# Mutating a minibinder against the KINB signaling pathway activation protein

The target is the KINB signaling pathway activation protein from an unclassified Bacillus.

Target sequence: MNVITTFTEKRRQKQMKYERSVLREVNIEELKRKVQEFFGSTRLTAGLFKNPGILEACYDVALESYLLGANLSKFAHSGEAIESTLKRCEPEETHLIDTLYNFLLYWGAGEEGFYSEALYFQCEQYVRSWWMAGYEKGRRRYKLRLH

Starting binder sequence: DEREELEEGLSEVSPEAGEIFRERIAKGGFIGRRIFRLLMVYVQDPLRDMDDEEEREERSRRLDRLADRYEQAEDSDDADPEVAARLAQAIAEA

The two are predicted to dock like this:
């Protein structure tokens, strides 16, 4: 075992423990509620109830978006405006939106033909909503440590 | 083994989390990082709602220890295989 491998493994374990700590305040009822809020009035409703994999994908993206926001809340500590922080993670946020969109477009719409522009907007709002929640959580955790 | 202990720890706090764990192990014998994080979310409300603070702390500490051991045992770079597999399956069914 070399020194570089040891540092990488310790950093990974520290990151995993951090992520678990941040997600401690996320609850399953809020996950379920937001899926219904952003996607419940779409044609996805039947797919969501028939294929648990679709729900899991929505939840996975929610947790990743939340963690992204929480990780980047450190820039609020430096006095950076939230708009500038959003620009830092635009590629990562876009990737999450695109991943969810492509998954829902294929799995959720089925063969009925689904309007991609409306679905993309809903995915955008869903990801951003979770990002904001994580950002606020990360800000509050940091402020409490300072005080 | 560590899988059985983790399943027990999850189930005693959230039967739903225990069921998901068992289903995923039965289907593929593997719990990926993303599903693991979701299971840890499933236990948050039941833990928070426990009236007995000593029992809550005991159950929470047990789950933390089991999670740490599971994460160490799953020290492999498979962070995205479930997402990639789902996307590939979605494309294949088009």
């Amino acid at each position: 075992m070399n020194v570089i491998t040891t540092f990488t493994e310790k950093r990974r374990q520290k990151q995993m423990k951090y992520e678990r700590s941040v997600l401690r305040e996320v609850n399953i009822e809020e996950l379920k509620r937001k899926v219904q809020e952003f996607f419940g009035s779409t044609r996805l409703t039947a797919g969501l109830f028939k294929n648990p994999g679709i729900l899991e994908a929505c939840y996975d993206v929610a947790l990743e978006s939340y963690l992204l926001g929480a990780n980047l809340s450190k820039f609020a500590h430096s006095g950076e405006a939230i708009e500038s922080t959003l620009k830092r993670c635009e590629p990562e946020e876009t990737h999450l939106i695109d991943t969810l969109y492509n998954f829902l477009l294929y799995w959720g719409a089925g063969e009925e033909g689904f309007y991609s522009e409306a679905l993309y907007f809903q995915c955008e709002q869903y990801v951003r909503s979770w990002w904001m929640a994580g950002y606020e959580k990360g800000r509050r955790r940091y402020k409490l440590r300072l005080h | 083994d560590e899988r059985e202990e983790l399943e027990e720890g999850l189930s005693e706090v959230s039967p739903e989390a225990g069921e998901i764990f068992r289903e995923r192990i039965a289907k593929g014998g593997f719990i990926g990082r993303r599903i693991f994080r979701l299971l840890m979310v499933y236990v948050q409300d039941p833990l928070r709602d426990m009236d007995d603070e000593e029992e809550r702390e005991e159950r929470s500490r047990r789950l933390d220890r089991l999670a740490d051991r599971y994460e160490q045992a799953e020290d492999s770079d498979d962070a995205d295989p479930e997402v990639a597999a789902r996307l590939a399956q979605a494309i294949a069914e088009a």

All structures and outcomes here are computed, and none is measured by experiment.

## Round 1: glutamate 71 to arginine, arginine 86 to glutamate

The starting binder is the first template, the design against which a variant is compared. Its Glu71 rests against the target's Met16 and forms a salt bridge with Arg20, while its Arg86 makes no lasting contact.

Predicted binding after these mutations is far worse than the template's. The variant finds no reliable placement on the target. An arginine at 71 would face Arg20 with a like charge, a plausible cause, although the mutations are not tested separately.

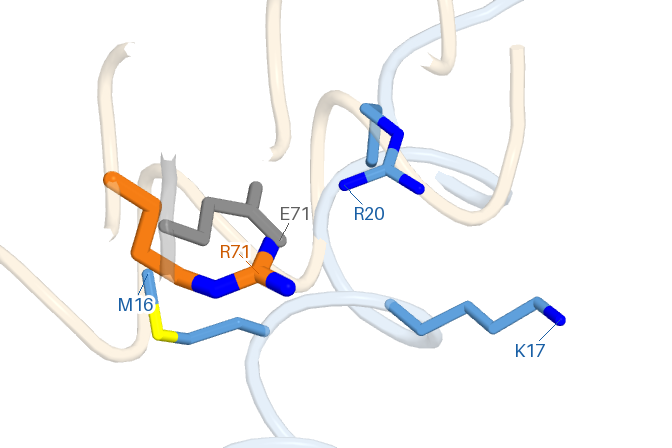
Glutamate 71 to arginine, overlaid on the template's pose near the target's Met16, Lys17 and Arg20, with the old side chain gray, the new one orange and target residues blue. The close-ups each come from a single predicted structure, whose polar contacts are dashed; the description keeps to bonds found in a majority of the models.

## Round 2: alanine 67 to glutamate, glutamate 93 to lysine

The binder's Ala67 lies against the target's Arg20, and its Glu93 has no stable partner.

Predicted affinity declines from the template, and the modelled complex is uncertain. Glutamate might seem a natural match for Arg20, but the binder already surrounds that arginine with Asp64, Asp68 and Glu71. Another acid may crowd the cluster.

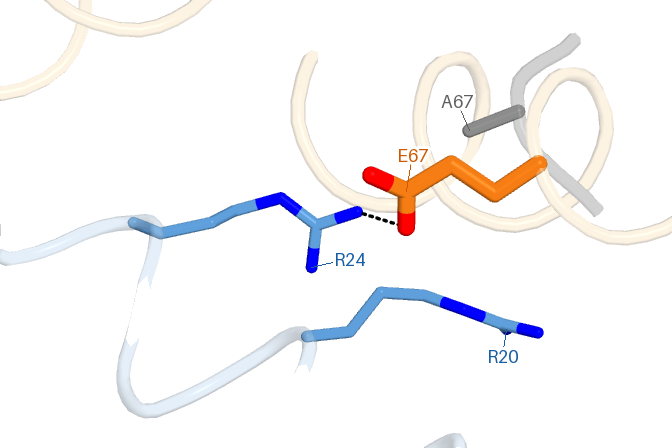
Alanine 67 to glutamate, with the target's Arg20 and Arg24.

## Round 3: methionine 40 to leucine, glutamine 44 to asparagine

Both positions lie on the binder's third helix, where Met40 touches the target's Arg20 and Gln44 touches Arg24.

The predicted effect on affinity is beneficial, and this variant becomes the template. Leu40 keeps Arg20 and also reaches the target's Leu23, while Asn44 stays against Arg24.

The binder shifts as well. Its Asp45 moves from the target's Asn27 to Ile28, its Arg48 gains a hydrogen bond to the backbone of Val26, and its Ala85 meets Pro52. The salt bridge from binder Arg24 to target Glu56 is lost, as is the contact of binder Val41 with Asn27. The shorter side chains may let the helix settle more snugly, but neither can take the credit alone.

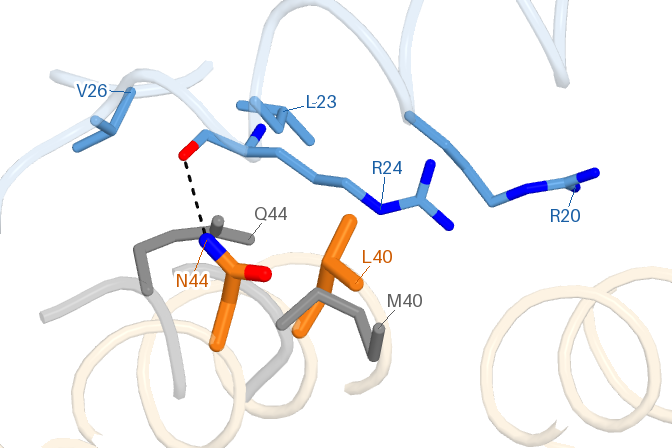
Methionine 40 to leucine and glutamine 44 to asparagine, with the target's Arg20, Leu23, Arg24 and Val26.

## Round 4: aspartate 45 to asparagine, aspartate 68 to glutamate

The binder's Asp45 leans on the target's Ile28, and its Asp68 pairs with the charge of Arg20.

Of the template and the variant, the better predicted binder is the template. Asn45 still touches Ile28 and Glu68 keeps the salt bridge, so the contacts do not explain the decline.

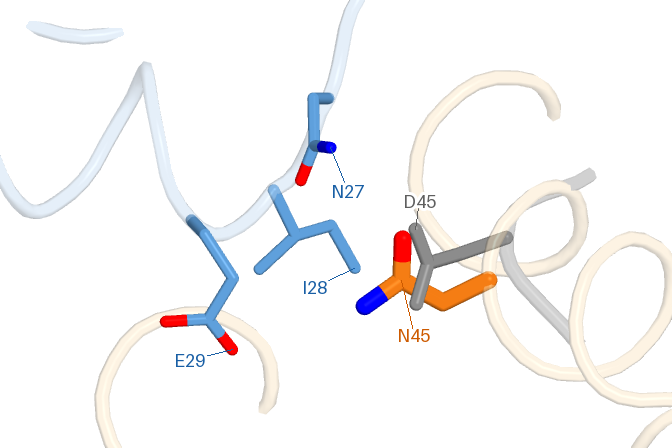
Aspartate 45 to asparagine, with the target's Asn27, Ile28 and Glu29.

## Round 5: arginine 34 to serine, glutamine 72 to leucine

In this template the binder's Arg34 only grazes the target's Asp60, and its Gln72 only grazes Met16.

The call for this pair is that predicted binding is down. Ser34 remains marginal at Asp60, while Leu72 makes fuller contact with Met16. Losing a positive charge near the target's Asp60 and Glu64 may cost more than the added hydrophobic contact returns.

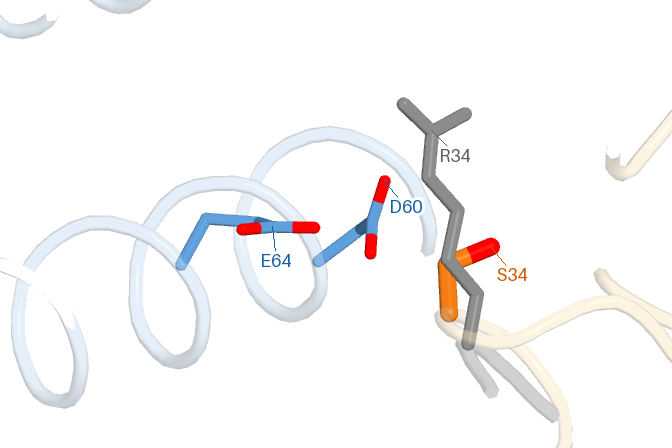
Arginine 34 to serine, with the target's Asp60 and Glu64.

## Round 6: alanine 85 to arginine, alanine 88 to glycine

On the binder's fifth helix, Ala85 touches the target's Pro52, and Ala88 nestles against Leu55, Glu56 and Tyr59.

The variant's modelled grip on the target loosens. Neither new residue holds a contact, and the binder shifts. It regains some starting contacts and adds a hydrogen bond from its Asn44 to the backbone of the target's Leu23, but several others go, including binder Ile91 against Tyr59. Glycine removes a well-placed methyl group and tends to destabilize helices, while arginine may be too large for the spot beside Pro52.

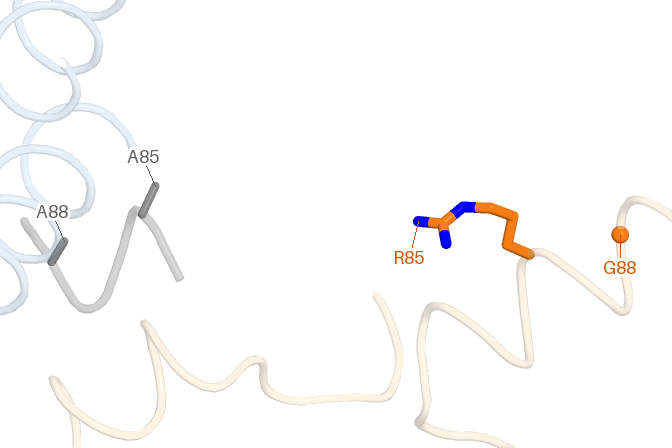
Alanine 85 to arginine and alanine 88 to glycine, with the old binder overlaid on the new pose and no target residue near enough to draw.

## Round 7: tyrosine 42 to glutamate, arginine 48 to tyrosine

The binder's Tyr42 brushes the target's Ile28, and its Arg48 hydrogen-bonds to the backbone of Arg24 and Val26.

Binding after these mutations is predicted to be far worse than the template's, and no dependable complex emerges. Tyrosine probably cannot reproduce the way arginine donates hydrogen bonds to neighboring backbone carbonyls. Glu42 would also put a charge near the nonpolar Ile28.

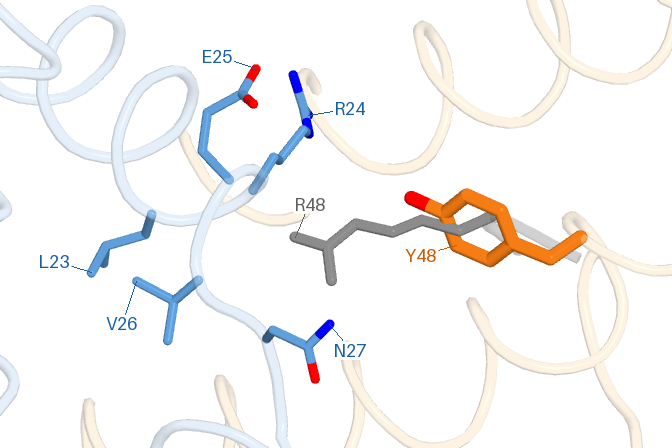
Arginine 48 to tyrosine, overlaid on the template's pose beside the target's Leu23 through Asn27.

## Round 8: glutamate 71 to asparagine, alanine 94 to isoleucine

The binder's Glu71 contacts the target's Met16 and Arg20. Ala94, the binder's last residue, touches Ile28 and hydrogen-bonds through its backbone to Lys32.

Expected affinity falls steeply from the template, with the binder's position left unresolved. As in round 1, position 71 loses its negative charge, which suggests that the salt bridge to Arg20 matters. The bulkier residue at 94 could also contribute.

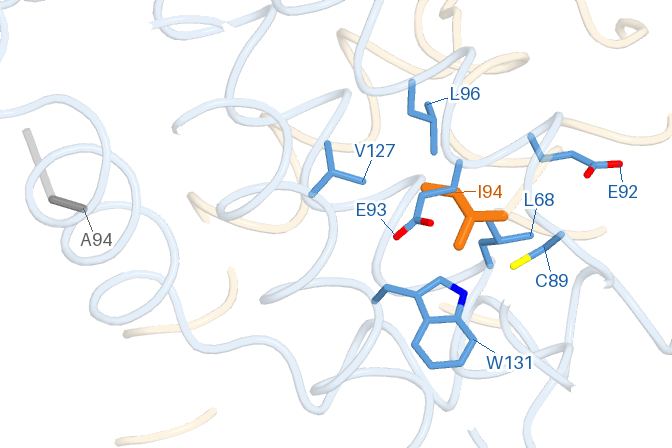
Alanine 94 to isoleucine, overlaid on the template's pose, with target residues including Leu68, Leu96, Val127 and Trp131.

## Round 9: aspartate 45 to asparagine, isoleucine 91 to leucine

The binder's Asp45 touches the target's Ile28, and its Ile91 fits against Ile28, Leu31 and Tyr59.

The computed effect on affinity is detrimental. Asn45 keeps its contact, but Leu91 no longer reaches Leu31. Binder Arg48 loses its hydrogen bond to the target's Arg24, although binder Asn44 gains one to Leu23 and binder Asp75 pairs with Arg12. Isoleucine's branching may suit this hydrophobic patch better, but Asn45 also appears in the decline of round 4.

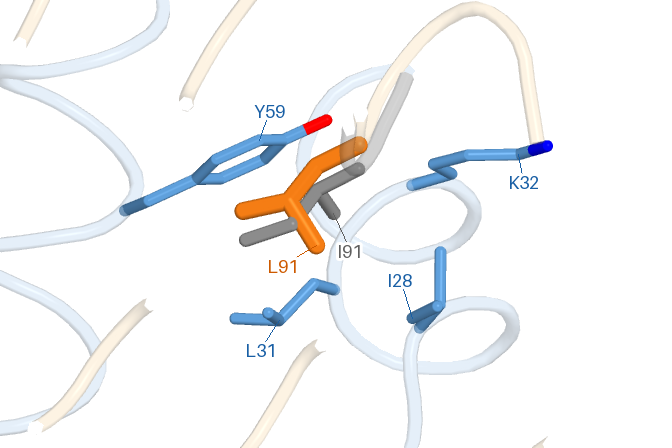
Isoleucine 91 to leucine, with the target's Ile28, Leu31, Lys32 and Tyr59.

## Round 10: glutamate 7 to tyrosine, aspartate 68 to glutamate

Glu7, on the binder's first helix, has no consistent contact with the target. The binder's Asp68 forms a salt bridge with the target's Arg20.

Between the template and the variant, the better predicted binder is the variant by a wide margin, and it becomes the template. Tyr7 makes no lasting contact either, and Glu68 gives up the salt bridge, only skimming the target's Gln13, Lys17 and Arg20.

The new contacts arise elsewhere: binder Val41 meets the target's Leu23, binder Asp64 pairs with Lys17, and binder Gln72 reaches Gln13. The binder's Ala67 and Ala85 lose touch with Arg20 and Pro52, respectively. The benefit may come indirectly, from how the helices sit. Since Glu68 is also part of round 4's weaker variant, it cannot be assumed to help by itself.

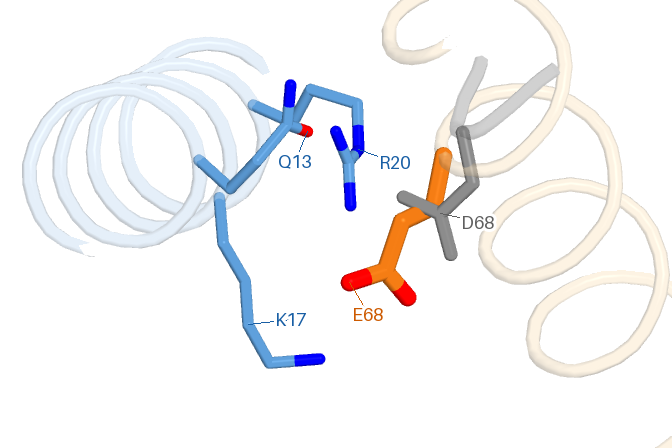
Aspartate 68 to glutamate, with the target's Gln13, Lys17 and Arg20.

## Round 11: valine 41 to leucine, leucine 47 to glycine

The binder's Val41 sits among the target's Leu23, Val26, Asn27 and Leu63. Its Leu47 has no regular contact with the target.

The call here is that predicted binding is sharply down, and the variant cannot be placed with confidence. Leucine may overfill the space that valine occupies, and glycine at 47 may weaken the helix that carries much of the interface.

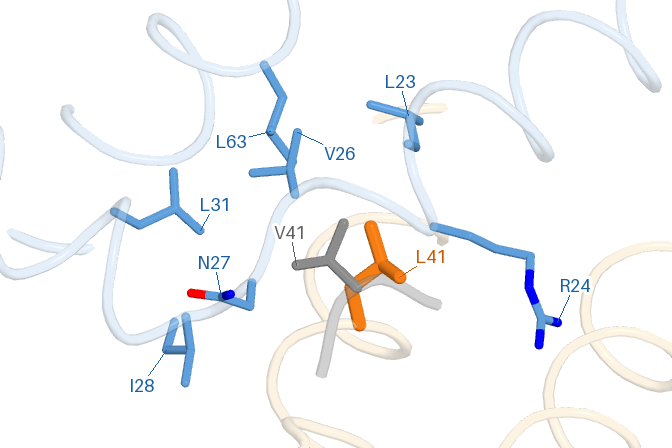
Valine 41 to leucine, with target residues including Leu23, Val26, Asn27 and Leu63.

## Round 12: asparagine 44 to glutamine, aspartate 64 to glutamate

The binder's Asn44 lightly touches the target's Leu23, Arg24 and Val26, while its Asp64 forms salt bridges with Lys17 and Arg20.

The predicted grip loosens greatly, leaving no trustworthy structure of the complex. Each mutation keeps the functional group and adds one methylene, so reach is a likely issue. Gln44 is tolerated in the starting binder, but it may fit the adjusted interface less well, or Glu64 may overshoot its partners.

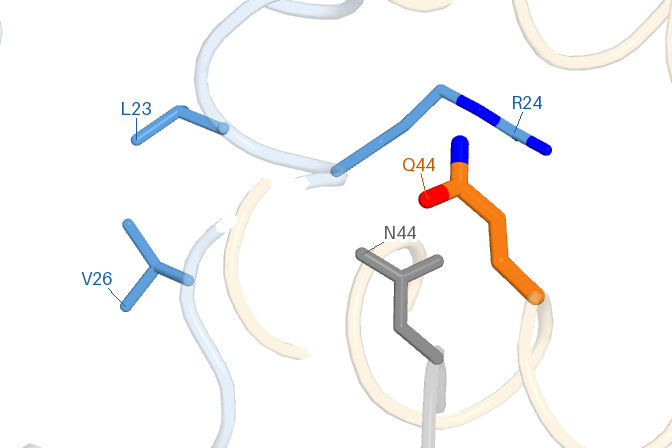
Asparagine 44 to glutamine, overlaid on the template's pose near the target's Leu23, Arg24 and Val26.

## Round 13: leucine 38 to phenylalanine, aspartate 64 to asparagine

The binder's Leu38 lies against the target's Tyr59 and Leu63, and its Asp64 bridges Lys17 and Arg20.

Modelled binding after these mutations is much worse than the template's, with no settled binding position. Asparagine has aspartate's size but lacks the charge for salt bridges, and a phenyl ring may be too bulky at 38. Either could explain the loss.

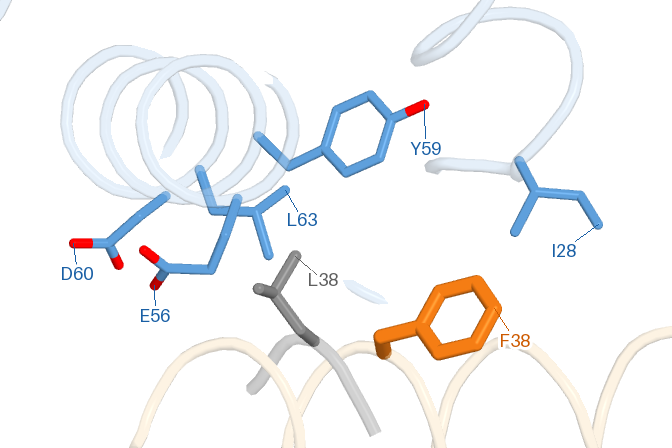
Leucine 38 to phenylalanine, overlaid on the template's pose near target residues including Tyr59, Asp60 and Leu63.

## Round 14: leucine 40 to alanine, glutamine 72 to glycine

The binder's Leu40 rests on the target's Arg20, and its Gln72 on Gln13.

Predicted affinity drops far below the template's, and the model offers no convincing arrangement. Both mutations strip away contact surface. Alanine is probably too short to cover the nonpolar stem of Arg20, and glycine may also loosen the binder's fourth helix.

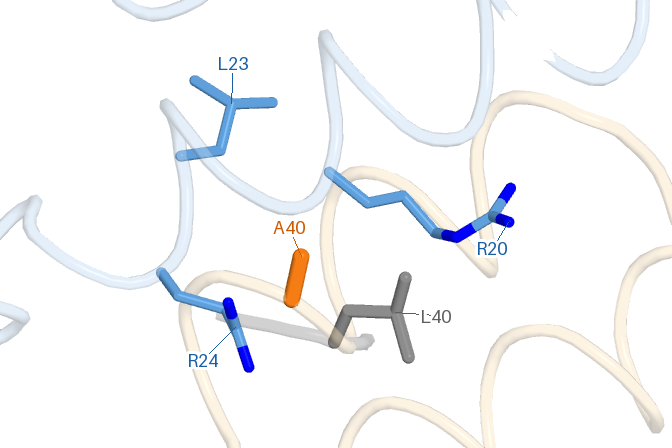
Leucine 40 to alanine, with the target's Arg20, Leu23 and Arg24.

## Round 15: leucine 38 to isoleucine, aspartate 45 to asparagine

The binder's Leu38 contacts the target's Tyr59 and Leu63, and its Asp45 contacts Ile28.

The expected effect on affinity is strongly detrimental. Asn45 stays on Ile28, but Ile38 loses Tyr59 and only grazes Glu56 and Leu63. The binder gains contacts with the target's Pro52 and Lys32, yet its Val41 leaves Leu23, its Asp64 leaves Lys17, and its Ile91 leaves Ile28. Together with round 13, this suggests that position 38 needs leucine's particular shape, though Asn45 again clouds the attribution.

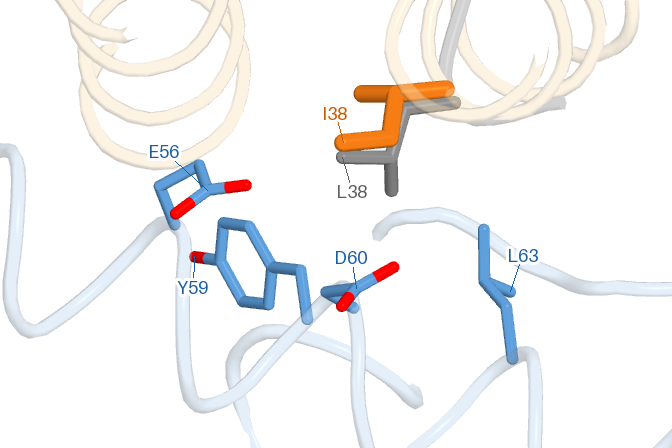
Leucine 38 to isoleucine, with the target's Glu56, Tyr59, Asp60 and Leu63.

## Round 16: arginine 33 to tyrosine, asparagine 44 to phenylalanine

The binder's Arg33 forms a salt bridge with the target's Glu19, and its Asn44 sits at the edge of Leu23, Arg24 and Val26.

Of the two designs, the template is by far the better predicted binder, and the variant's placement is unreliable. Tyrosine cannot supply the charge that pairs with Glu19. Phenylalanine may also crowd position 44, in keeping with the preference for a short side chain suggested by rounds 3 and 12.

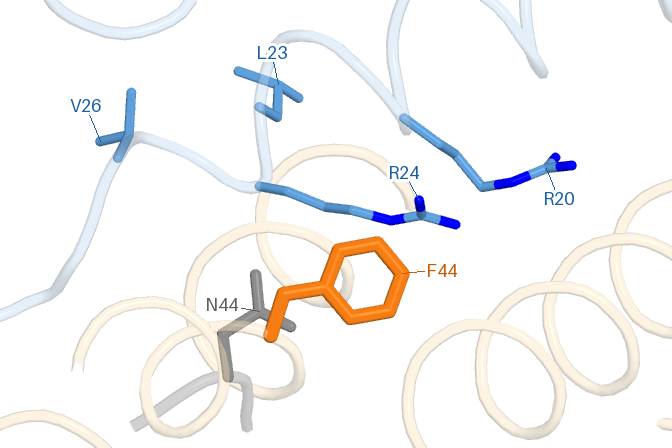
Asparagine 44 to phenylalanine, with the target's Arg20, Leu23, Arg24 and Val26.

## What the predictions favor

The best design is the template from round 10, which has a confidently modelled interface and is predicted to bind far better than the starting binder. It carries glutamate 7 to tyrosine, methionine 40 to leucine, glutamine 44 to asparagine and aspartate 68 to glutamate.

Final binder sequence: DEREELYEGLSEVSPEAGEIFRERIAKGGFIGRRIFRLLLVYVNDPLRDMDDEEEREERSRRLDRLAERYEQAEDSDDADPEVAARLAQAIAEA

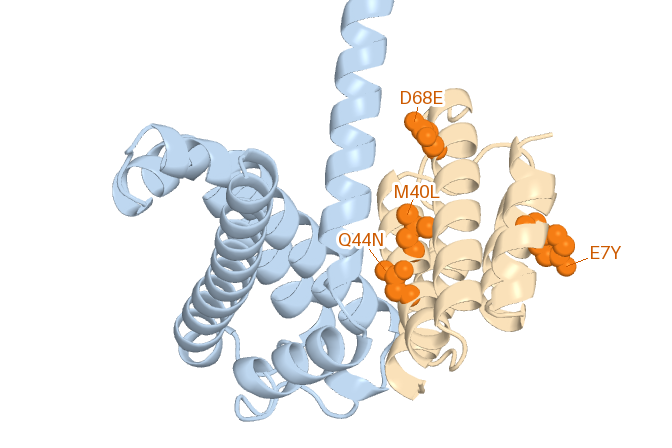
The final complex, with the target pale blue, the binder pale orange and the side chains that differ from the start as orange spheres.

Because every round pairs two mutations, preferences at single positions remain inferences. The predictions favor closely fitted aliphatic side chains on the target's hydrophobic surface: binder Leu38 against Tyr59 and Leu63, Val41 among Leu23, Val26 and Leu63, and Ile91 against Ile28 and Tyr59. Binder Leu40 covers the target's Arg20, and the small Ala88 fits against Leu55, Glu56 and Tyr59.

Around that core, they favor complementary charges. The target's Lys17 and Arg20 are met by binder Asp64, with Glu71 also pairing with Arg20. Its acidic Glu19, Asp60 and Glu64 are met by binder Arg33, Arg34 and Arg37. Along the target's Arg24 to Ile28 stretch, the favored binder has a short Asn44, an acidic Asp45 and an Arg48 that hydrogen-bonds to the backbone.

The predictions argue against removing or reversing these charges, putting glycine into the contacting helices, and enlarging side chains at positions 38, 41 and 44. Even a swap between leucine and isoleucine calls for caution where the fit is this close.